# Fitting a minibinder to an NlpC/P60 family protein

The surface covered by this binder combines strands and loops rich in lysine with a largely hydrophobic patch beside a helix. It belongs to an NlpC/P60 family protein from Chlorobiaceae.

Target sequence: MALPVWVTSCRTLLLFTAAVWILFSSTGCQTLRRGSGYDQESKYSLKKRKSYISCIPDAGGLPVTRSLPLKVSERSLKHLFSSIEDHLGVRYRPGGTTPDGFDCSGFVQYLYKNNFRMLLPRTSGELAVLGTMVKKPQLQPGDLVFFSIDGNKIDHVGIYIGEKSFAHAATGGVKVNNIDEHYFFSRYACAARLITTD

Starting 86-residue minibinder: MKVESDDDYYAFELGNFKLRFNKDEDNTILLRFKADVYVAKKEGGFDKLSKDDLKKFRKKFDDDELRDEFDEFRDEFDEFKDEFKQ

In silico complex, binder last:
Amino acid sequence: MALPVWVTSCRTLLLFTAAVWILFSSTGCQTLRRGSGYDQESKYSLKKRKSYISCIPDAGGLPVTRSLPLKVSERSLKHLFSSIEDHLGVRYRPGGTTPDGFDCSGFVQYLYKNNFRMLLPRTSGELAVLGTMVKKPQLQPGDLVFFSIDGNKIDHVGIYIGEKSFAHAATGGVKVNNIDEHYFFSRYACAARLITTD
Amino acid sequence: MKVESDDDYYAFELGNFKLRFNKDEDNTILLRFKADVYVAKKEGGFDKLSKDDLKKFRKKFDDDELRDEFDEFRDEFDEFKDEFKQ
Repeated sequence: MALPVWVTSCRTLLLFTAAVWILFSSTGCQTLRRGSGYDQESKYSLKKRKSYISCIPDAGGLPVTRSLPLKVSERSLKHLFSSIEDHLGVRYRPGGTTPDGFDCSGFVQYLYKNNFRMLLPRTSGELAVLGTMVKKPQLQPGDLVFFSIDGNKIDHVGIYIGEKSFAHAATGGVKVNNIDEHYFFSRYACAARLITTD
Repeated sequence: MKVESDDDYYAFELGNFKLRFNKDEDNTILLRFKADVYVAKKEGGFDKLSKDDLKKFRKKFDDDELRDEFDEFRDEFDEFKDEFKQ
């Protein structure tokens, strides 16, 4: 008359497992989309991940948020390169963000603010996860290139200027190097695109 | 765990940890914790990536609670990978 505990537990557990599996699958998909049971196409997002950045409006005022990559004019891109040339030889300063002295990310931050009104984050690590990741053969002028100098942490950044060259604030000052030099080739980590001319 | 995918990469986020991995022939892994981004390479691409490959980052965290949180991230990553493989 009383069922064996083992037999009852086994049947109950199987029913619970099946019910939980069915409910979990259905409820998860429907609740996330509509809250009332509309279809889910996938368990992960197929939409592009968007990066956003604060920008200073042309008319001034409070910063506004814009999606990356930011569309810029060919003229603004040329002004970026002229500005890089104007700052060649500026001394390196840890924490530096002005022409009195730059560190690697402060140089990028200064140039992008002055040429595109973009308010970039302070560190090379924060910059490396912005915008679109760019494969090395697809580098375009203006792309940011990142290196790991002292191990497996991203700790250096420069601006790609074409012809395998990049500009950066190094310990010897703002200078241009070739990305394929042994020192930089062996330390190359990744690249990011924050601007495009379309 | 929040998981996003597009044509170029996967992105994973749980708690304090964010991971990016380029899809195709790129083997670069970016792991972000606060202001720091750690980089590693993994031959064989995303399909070969597992929680054991992420174990190398564990020693970067000098707090046992942080290491436990990272171990949770690694476990959730493998759970996703098991589901994603199909």

All structures and binding effects here are computed, not measured. Each mutant carries changes to the best binder so far, the incumbent, and is compared with it.

## The rim of the interface

Binder Glu4 forms a salt bridge with target Arg49, Ser5 grazes target Lys47, and Glu83 rests on target Lys43. What follows from changing glutamate 4 to aspartate, serine 5 to valine and glutamate 83 to aspartate?

Result: Predicted binding is weaker, and the starting design stays. The mutant cannot be placed reliably, but the shorter acids may reach their positive partners less easily.

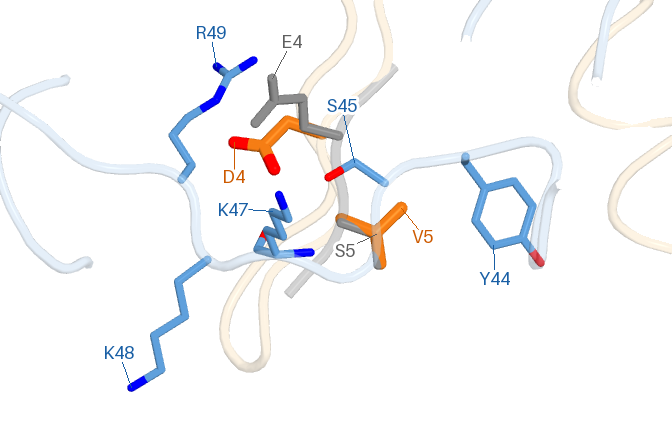
Glutamate 4 to aspartate and serine 5 to valine, overlaid on the earlier pose, with old side chains gray, new ones orange and target residues, including Lys47 and Arg49, blue. Each close-up shows one of several predicted models, with close polar atoms joined by dashes; the text counts only contacts that most of the models share.

Binder Lys60 hydrogen-bonds to target Asn152, while Ala11 and Leu66 have no lasting contact. How does a mutant fare with alanine 11 to leucine, lysine 60 to tyrosine and leucine 66 to glutamate?

Result: The trio is predicted to diminish binding. No dependable pose emerges, so loss of the lysine's hydrogen bond is only a possible cause.

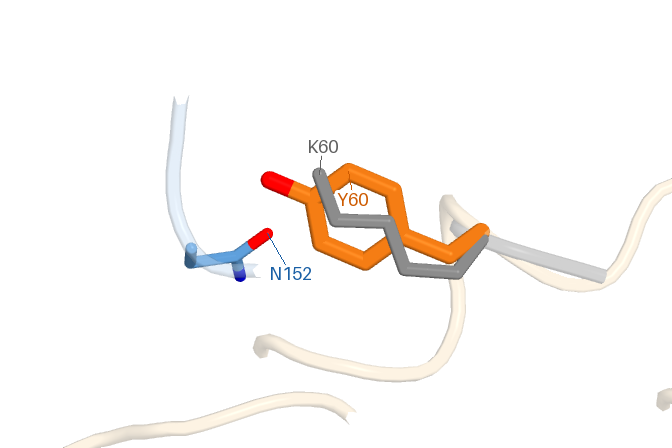
Lysine 60 to tyrosine, overlaid on the earlier pose near target Asn152.

## Around target Arg49 and Val129

Binder Tyr9 brushes target Arg49, Arg20 lies against target Val129 and Met133, and Phe84 has no steady partner. What about tyrosine 9 to glutamate, arginine 20 to methionine and phenylalanine 84 to serine?

Result: Predicted binding is far stronger, and this mutant becomes the incumbent. The binder shifts, and its Glu9 takes over the salt bridge to target Arg49 from Glu4, also bonding to the backbones of target Arg49 and Met133. Binder Met20 meets target Arg49 and Val129, and binder Ala11 pairs backbones with target Lys47. Better charge matching and strand pairing probably help, though no change is tested alone.

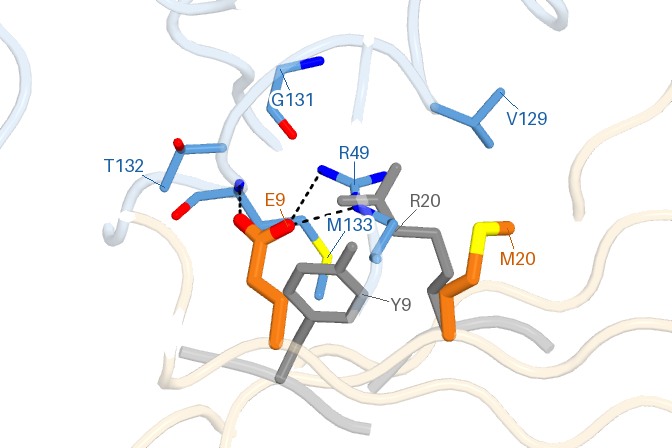
Tyrosine 9 to glutamate and arginine 20 to methionine near target Arg49, Val129 and Met133, with the old binder overlaid on the new pose.

Binder Ala11 now bonds to target Lys47, Ala35 skims the surface around target Glu126, and Ala40 has no steady contact. What comes of alanine 11 to isoleucine, alanine 35 to serine and alanine 40 to isoleucine?

Result: These changes are predicted to boost binding and are carried forward. Binder Ile11 keeps the backbone bond and adds contact with target Arg49, while Ser35 settles against target Glu126. Isoleucine's preference for strands may also contribute.

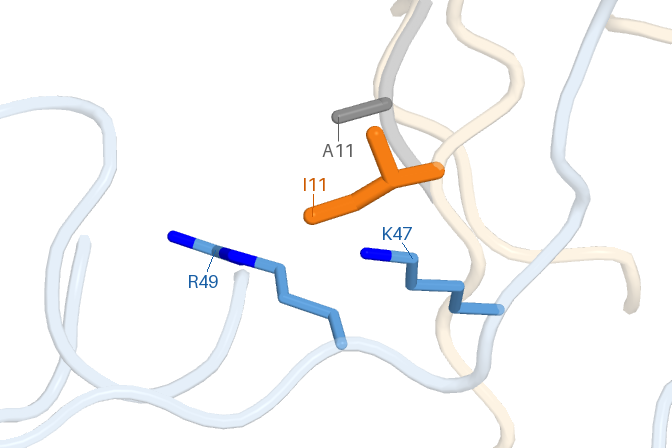
Alanine 11 to isoleucine beside target Lys47 and Arg49.

Binder Ile11 touches target Lys47 and Arg49, Phe12 leans on target Tyr44, and Thr28 grazes the patch around target Cys190. What happens with isoleucine 11 to threonine, phenylalanine 12 to lysine and threonine 28 to leucine?

Result: Predicted binding is much weaker. Binder Thr11 and Lys12 keep the old partners and Leu28 meets target Cys190, but binder Val39 loses its backbone bond to target Asn152. Trading hydrophobic surface for positive charge may suit this basic stretch poorly.

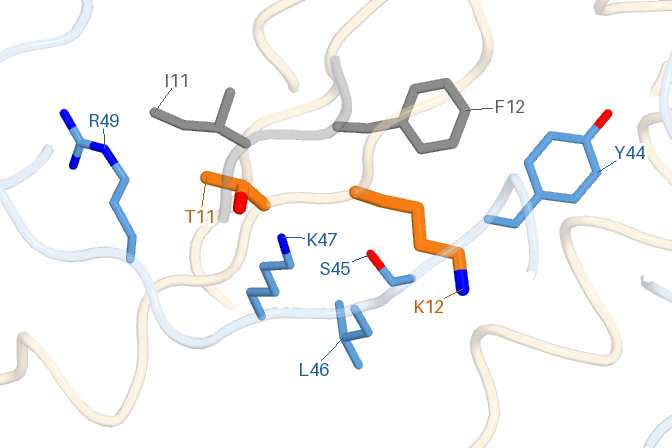
Isoleucine 11 to threonine and phenylalanine 12 to lysine along target Tyr44 to Lys47 and Arg49.

Binder Val37 nestles among target Gly125, Val129 and Ile154, Thr28 makes only glancing contacts, and Lys23 makes no steady ones. How will lysine 23 to proline, threonine 28 to isoleucine and valine 37 to tyrosine do?

Result: The combination is predicted to diminish binding sharply. In a shifted pose, binder Ile28 reaches target Met133 and Cys190, while Tyr37 keeps its backbone bond to target Ile154 but loses the packing there. The ring may be too large, and proline could distort its own loop.

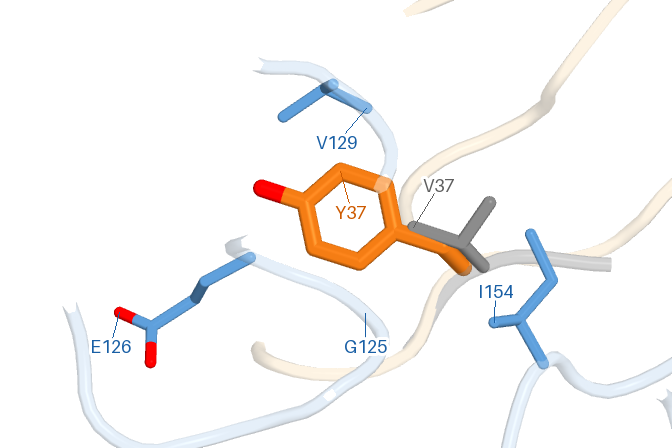
Valine 37 to tyrosine among target Gly125, Glu126, Val129 and Ile154.

## The paired backbones and their neighbours

Binder Glu13 pairs backbones with target Ser45, Ser35 touches target Glu126, and Phe80 covers target Tyr44 and Leu46. What is the effect of glutamate 13 to asparagine, serine 35 to asparagine and phenylalanine 80 to isoleucine?

Result: Predicted binding weakens. Binder Asn13 adds a hydrogen bond to target Ser45, but Asn35 loses target Glu126 and Ile80 loses target Leu46, which may outweigh it.

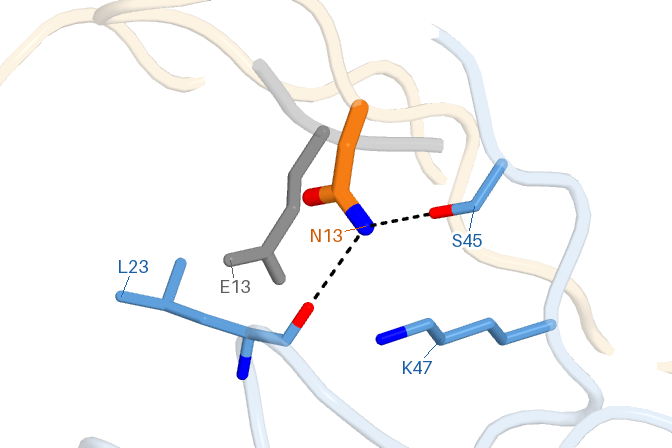
Glutamate 13 to asparagine beside target Ser45 and Lys47.

With binder Glu13 bonded to target Ser45, Glu25 unengaged and Lys60 now only grazing target Asn152, what follows from glutamate 13 to aspartate, glutamate 25 to glutamine and lysine 60 to alanine?

Result: This mutant's predicted binding is weaker. Binder Asp13 keeps the backbone bond, but the pose moves and contacts with target Lys43 and Leu46 drop away. Aspartate's poor fit in strands is one possible cause.

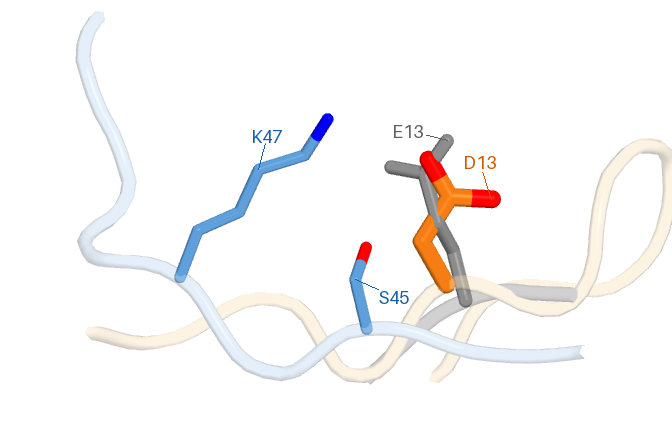
Glutamate 13 to aspartate beside target Ser45 and Lys47.

Binder Leu14 contacts target Lys43 and Tyr44, Ser35 meets target Glu126, and Val37 sits against target Val129 and Ile154. What about leucine 14 to tryptophan, serine 35 to histidine and valine 37 to aspartate?

Result: Predicted binding is far weaker, with no trustworthy pose. Burying aspartate's charge against hydrophobic residues is a likely cost, though the two larger rings could contribute.

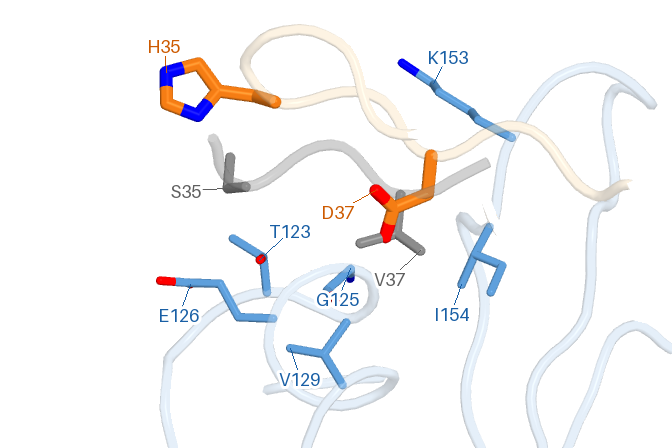
Valine 37 to aspartate and serine 35 to histidine near target Glu126, Val129 and Ile154.

Binder Glu9 bridges to target Arg49, Leu30 touches target Cys190, and Asp8 has no steady partner. How do aspartate 8 to asparagine, glutamate 9 to lysine and leucine 30 to phenylalanine fare?

Result: They are predicted to diminish binding greatly. Binder Asn8 reaches target Lys48 and Phe30 spreads over the hydrophobic patch, but Lys9 cannot keep the salt bridge. The charge reversal plausibly costs more than the added packing returns.

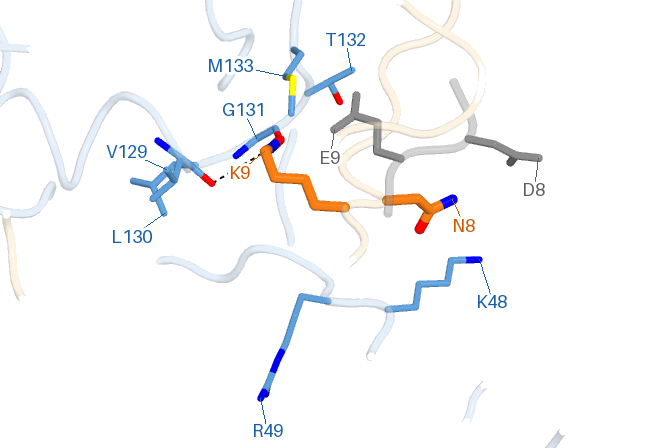
Glutamate 9 to lysine and aspartate 8 to asparagine near target Lys48, Arg49 and Val129.

Binder Glu9 also contacts target Thr132 and Met133, Arg32 rests on target Val129, and Glu83 is now unengaged. What comes of glutamate 9 to tyrosine, arginine 32 to leucine and glutamate 83 to glutamine?

Result: Predicted binding is much weaker. The pose shifts, with binder Leu32 still on target Val129. Binder Tyr9 lies against target Arg49 without glutamate's salt bridge or hydrogen bonds, again suggesting that the acid matters.

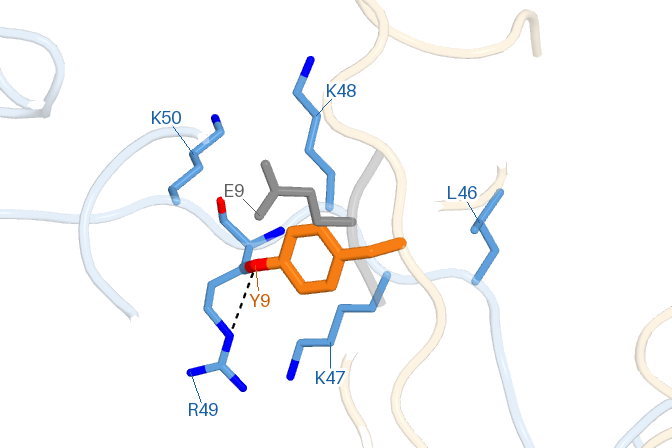
Glutamate 9 to tyrosine near target Lys47, Lys48 and Arg49, with the old binder overlaid on the new pose.

## The flanks at target Lys43, Lys135 and Asn152

Binder Asp24 hydrogen-bonds through its backbone to target Lys135, Glu72 brushes target Lys43, and Asp8 has no lasting contact. What happens with aspartate 8 to tyrosine, aspartate 24 to isoleucine and glutamate 72 to tyrosine?

Result: The set is predicted to diminish binding. The bond to target Lys135 disappears, and neither tyrosine finds a firm contact. Removing acids may also reduce attraction to this basic surface.

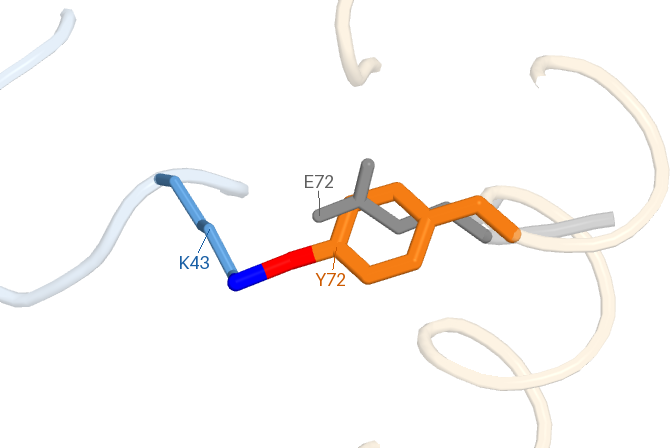
Glutamate 72 to tyrosine near target Lys43.

Binder Leu14 meets target Lys43 and Tyr44, Tyr38 covers target Asn152 and Lys153, and Lys56 skims that same asparagine. What about leucine 14 to tyrosine, tyrosine 38 to phenylalanine and lysine 56 to proline?

Result: Predicted binding is about the same, so the incumbent stays. Binder Phe38 holds target Lys153, while Tyr14 and Pro56 make no steady contact. New packing elsewhere, on target Lys47 and Met133, may offset the losses.

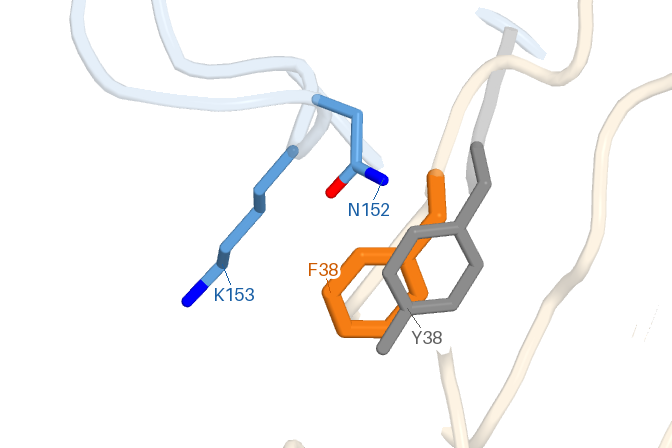
Tyrosine 38 to phenylalanine beside target Asn152 and Lys153.

Binder Tyr10 lies on target Leu46 and Lys48, Val39 on target Asn152 and Ala189, and Glu76 on target Lys43. How will tyrosine 10 to leucine, valine 39 to phenylalanine and glutamate 76 to asparagine do?

Result: Predicted binding is weaker. Binder Leu10 and Phe39 keep the old partners, and the ring adds target Ser148. However, binder Asn76 loses target Lys43 and Val37 loses its packing against target Ile154, either of which could matter more.

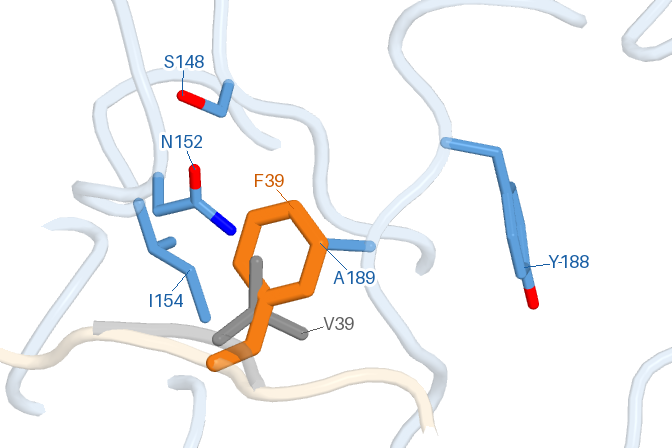
Valine 39 to phenylalanine among target Ser148, Asn152, Ile154 and Ala189.

## The patch between target Arg49 and Cys190

Binder Met20 spans target Arg49 and Val129, whereas Asp8 and Glu83 lack steady partners. What follows from aspartate 8 to tyrosine, methionine 20 to tryptophan and glutamate 83 to arginine?

Result: Together they are predicted to diminish binding greatly. Binder Trp20 keeps both partners, but binder Ser35, Val37 and Val39 all lose some packing. The bulky ring may disturb the fit, and the more positive net charge may hurt too.

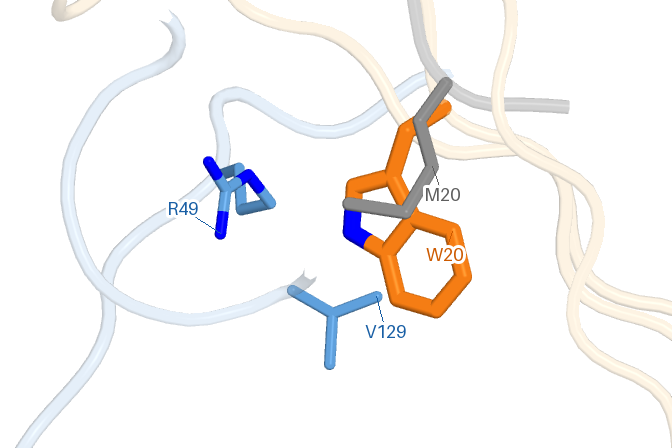
Methionine 20 to tryptophan beside target Arg49 and Val129.

With binder Met20 on that same target pair, Leu30 on target Cys190 and Glu72 grazing target Lys43, what comes of methionine 20 to lysine, leucine 30 to alanine and glutamate 72 to proline?

Result: Predicted binding is far weaker, and no convincing pose is found. Lysine could repel target Arg49, alanine removes hydrophobic bulk, and proline may break the binder's helix.

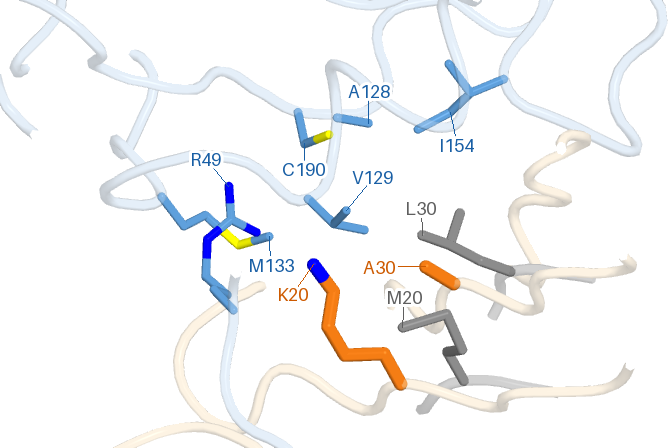
Methionine 20 to lysine and leucine 30 to alanine near target Arg49, Val129 and Cys190.

## Polar contacts along the edges

Binder Glu13 pairs with target Ser45, Asp26 touches target Lys135, and Tyr38 covers target Asn152 and Lys153. What is the effect of glutamate 13 to lysine, aspartate 26 to glutamate and tyrosine 38 to glutamine?

Result: Predicted binding is much weaker. Binder Lys13 keeps the backbone bond and Gln38 bonds to the backbone of target Lys153, but Glu26 loses target Lys135. Added positive charge and the missing aromatic ring are both plausible causes.

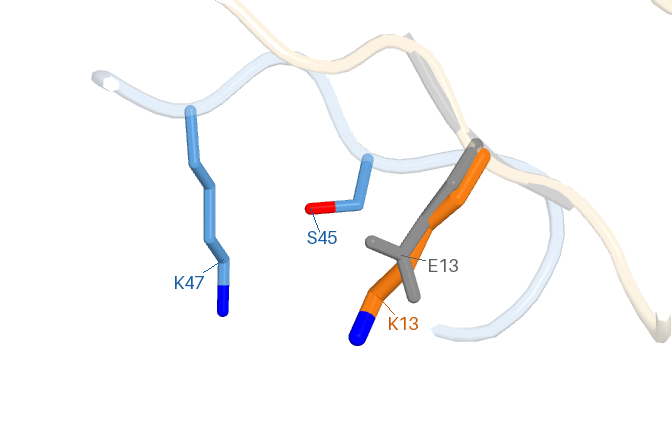
Glutamate 13 to lysine beside target Ser45 and Lys47.

Binder Lys41 bonds to the backbone of target Ala189, Glu76 rests on target Lys43, and Ser84 is unengaged. How do lysine 41 to asparagine, glutamate 76 to asparagine and serine 84 to leucine fare?

Result: They are predicted to diminish binding. Neither asparagine holds the old contact, perhaps for lack of reach. Binder Leu84 gains target Leu46, but binder Phe80 loses it.

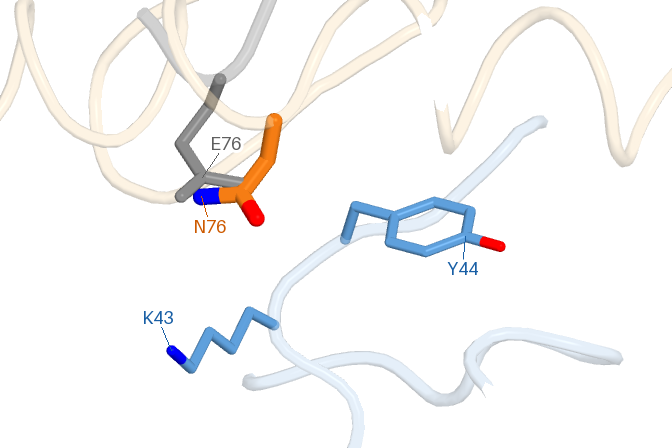
Glutamate 76 to asparagine near target Lys43 and Tyr44.

## The whole interface

The best design is the fourth mutant, which differs from the start by Glu9, Ile11, Met20, Ser35, Ile40 and Ser84. Its predicted binding is far stronger than the start's, and its interface is modelled with confidence.

Final sequence: MKVESDDDEYIFELGNFKLMFNKDEDNTILLRFKSDVYVIKKEGGFDKLSKDDLKKFRKKFDDDELRDEFDEFRDEFDEFKDESKQ

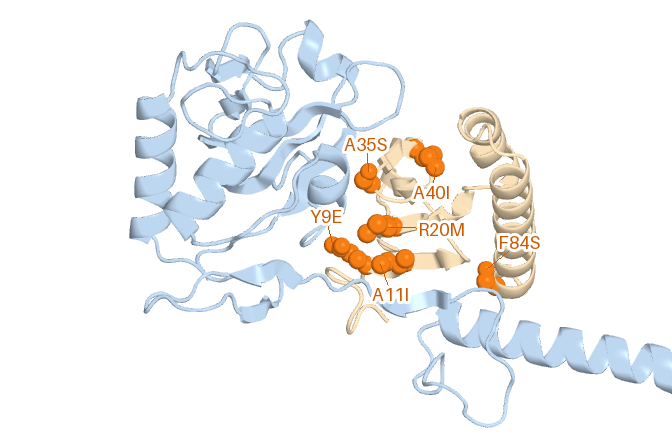
The final complex, with the target pale blue, the binder pale orange and side chains that differ from the start as orange spheres.

The predictions favor a binder that pairs backbones with the target in two places: binder positions 9, 11 and 13 with target Arg49, Lys47 and Ser45, and binder positions 37 and 39 with target Ile154 and Asn152.

Because changes came in groups, side-chain preferences are inferences. On the binder, the predictions favor glutamate at 9 facing target Arg49, a branched hydrophobic residue at 11, flexible methionine at 20, leucine at 30 and compact valines at 37 and 39. Aromatic rings at 10, 12, 38 and 80 cover the flanks, supported by acids near target Lys43 and Lys135 and a lysine at 41 reaching target Ala189. They argue against lysine at binder positions 9, 12, 13 and 20, large rings at 20 and 37, and a buried charge at 37.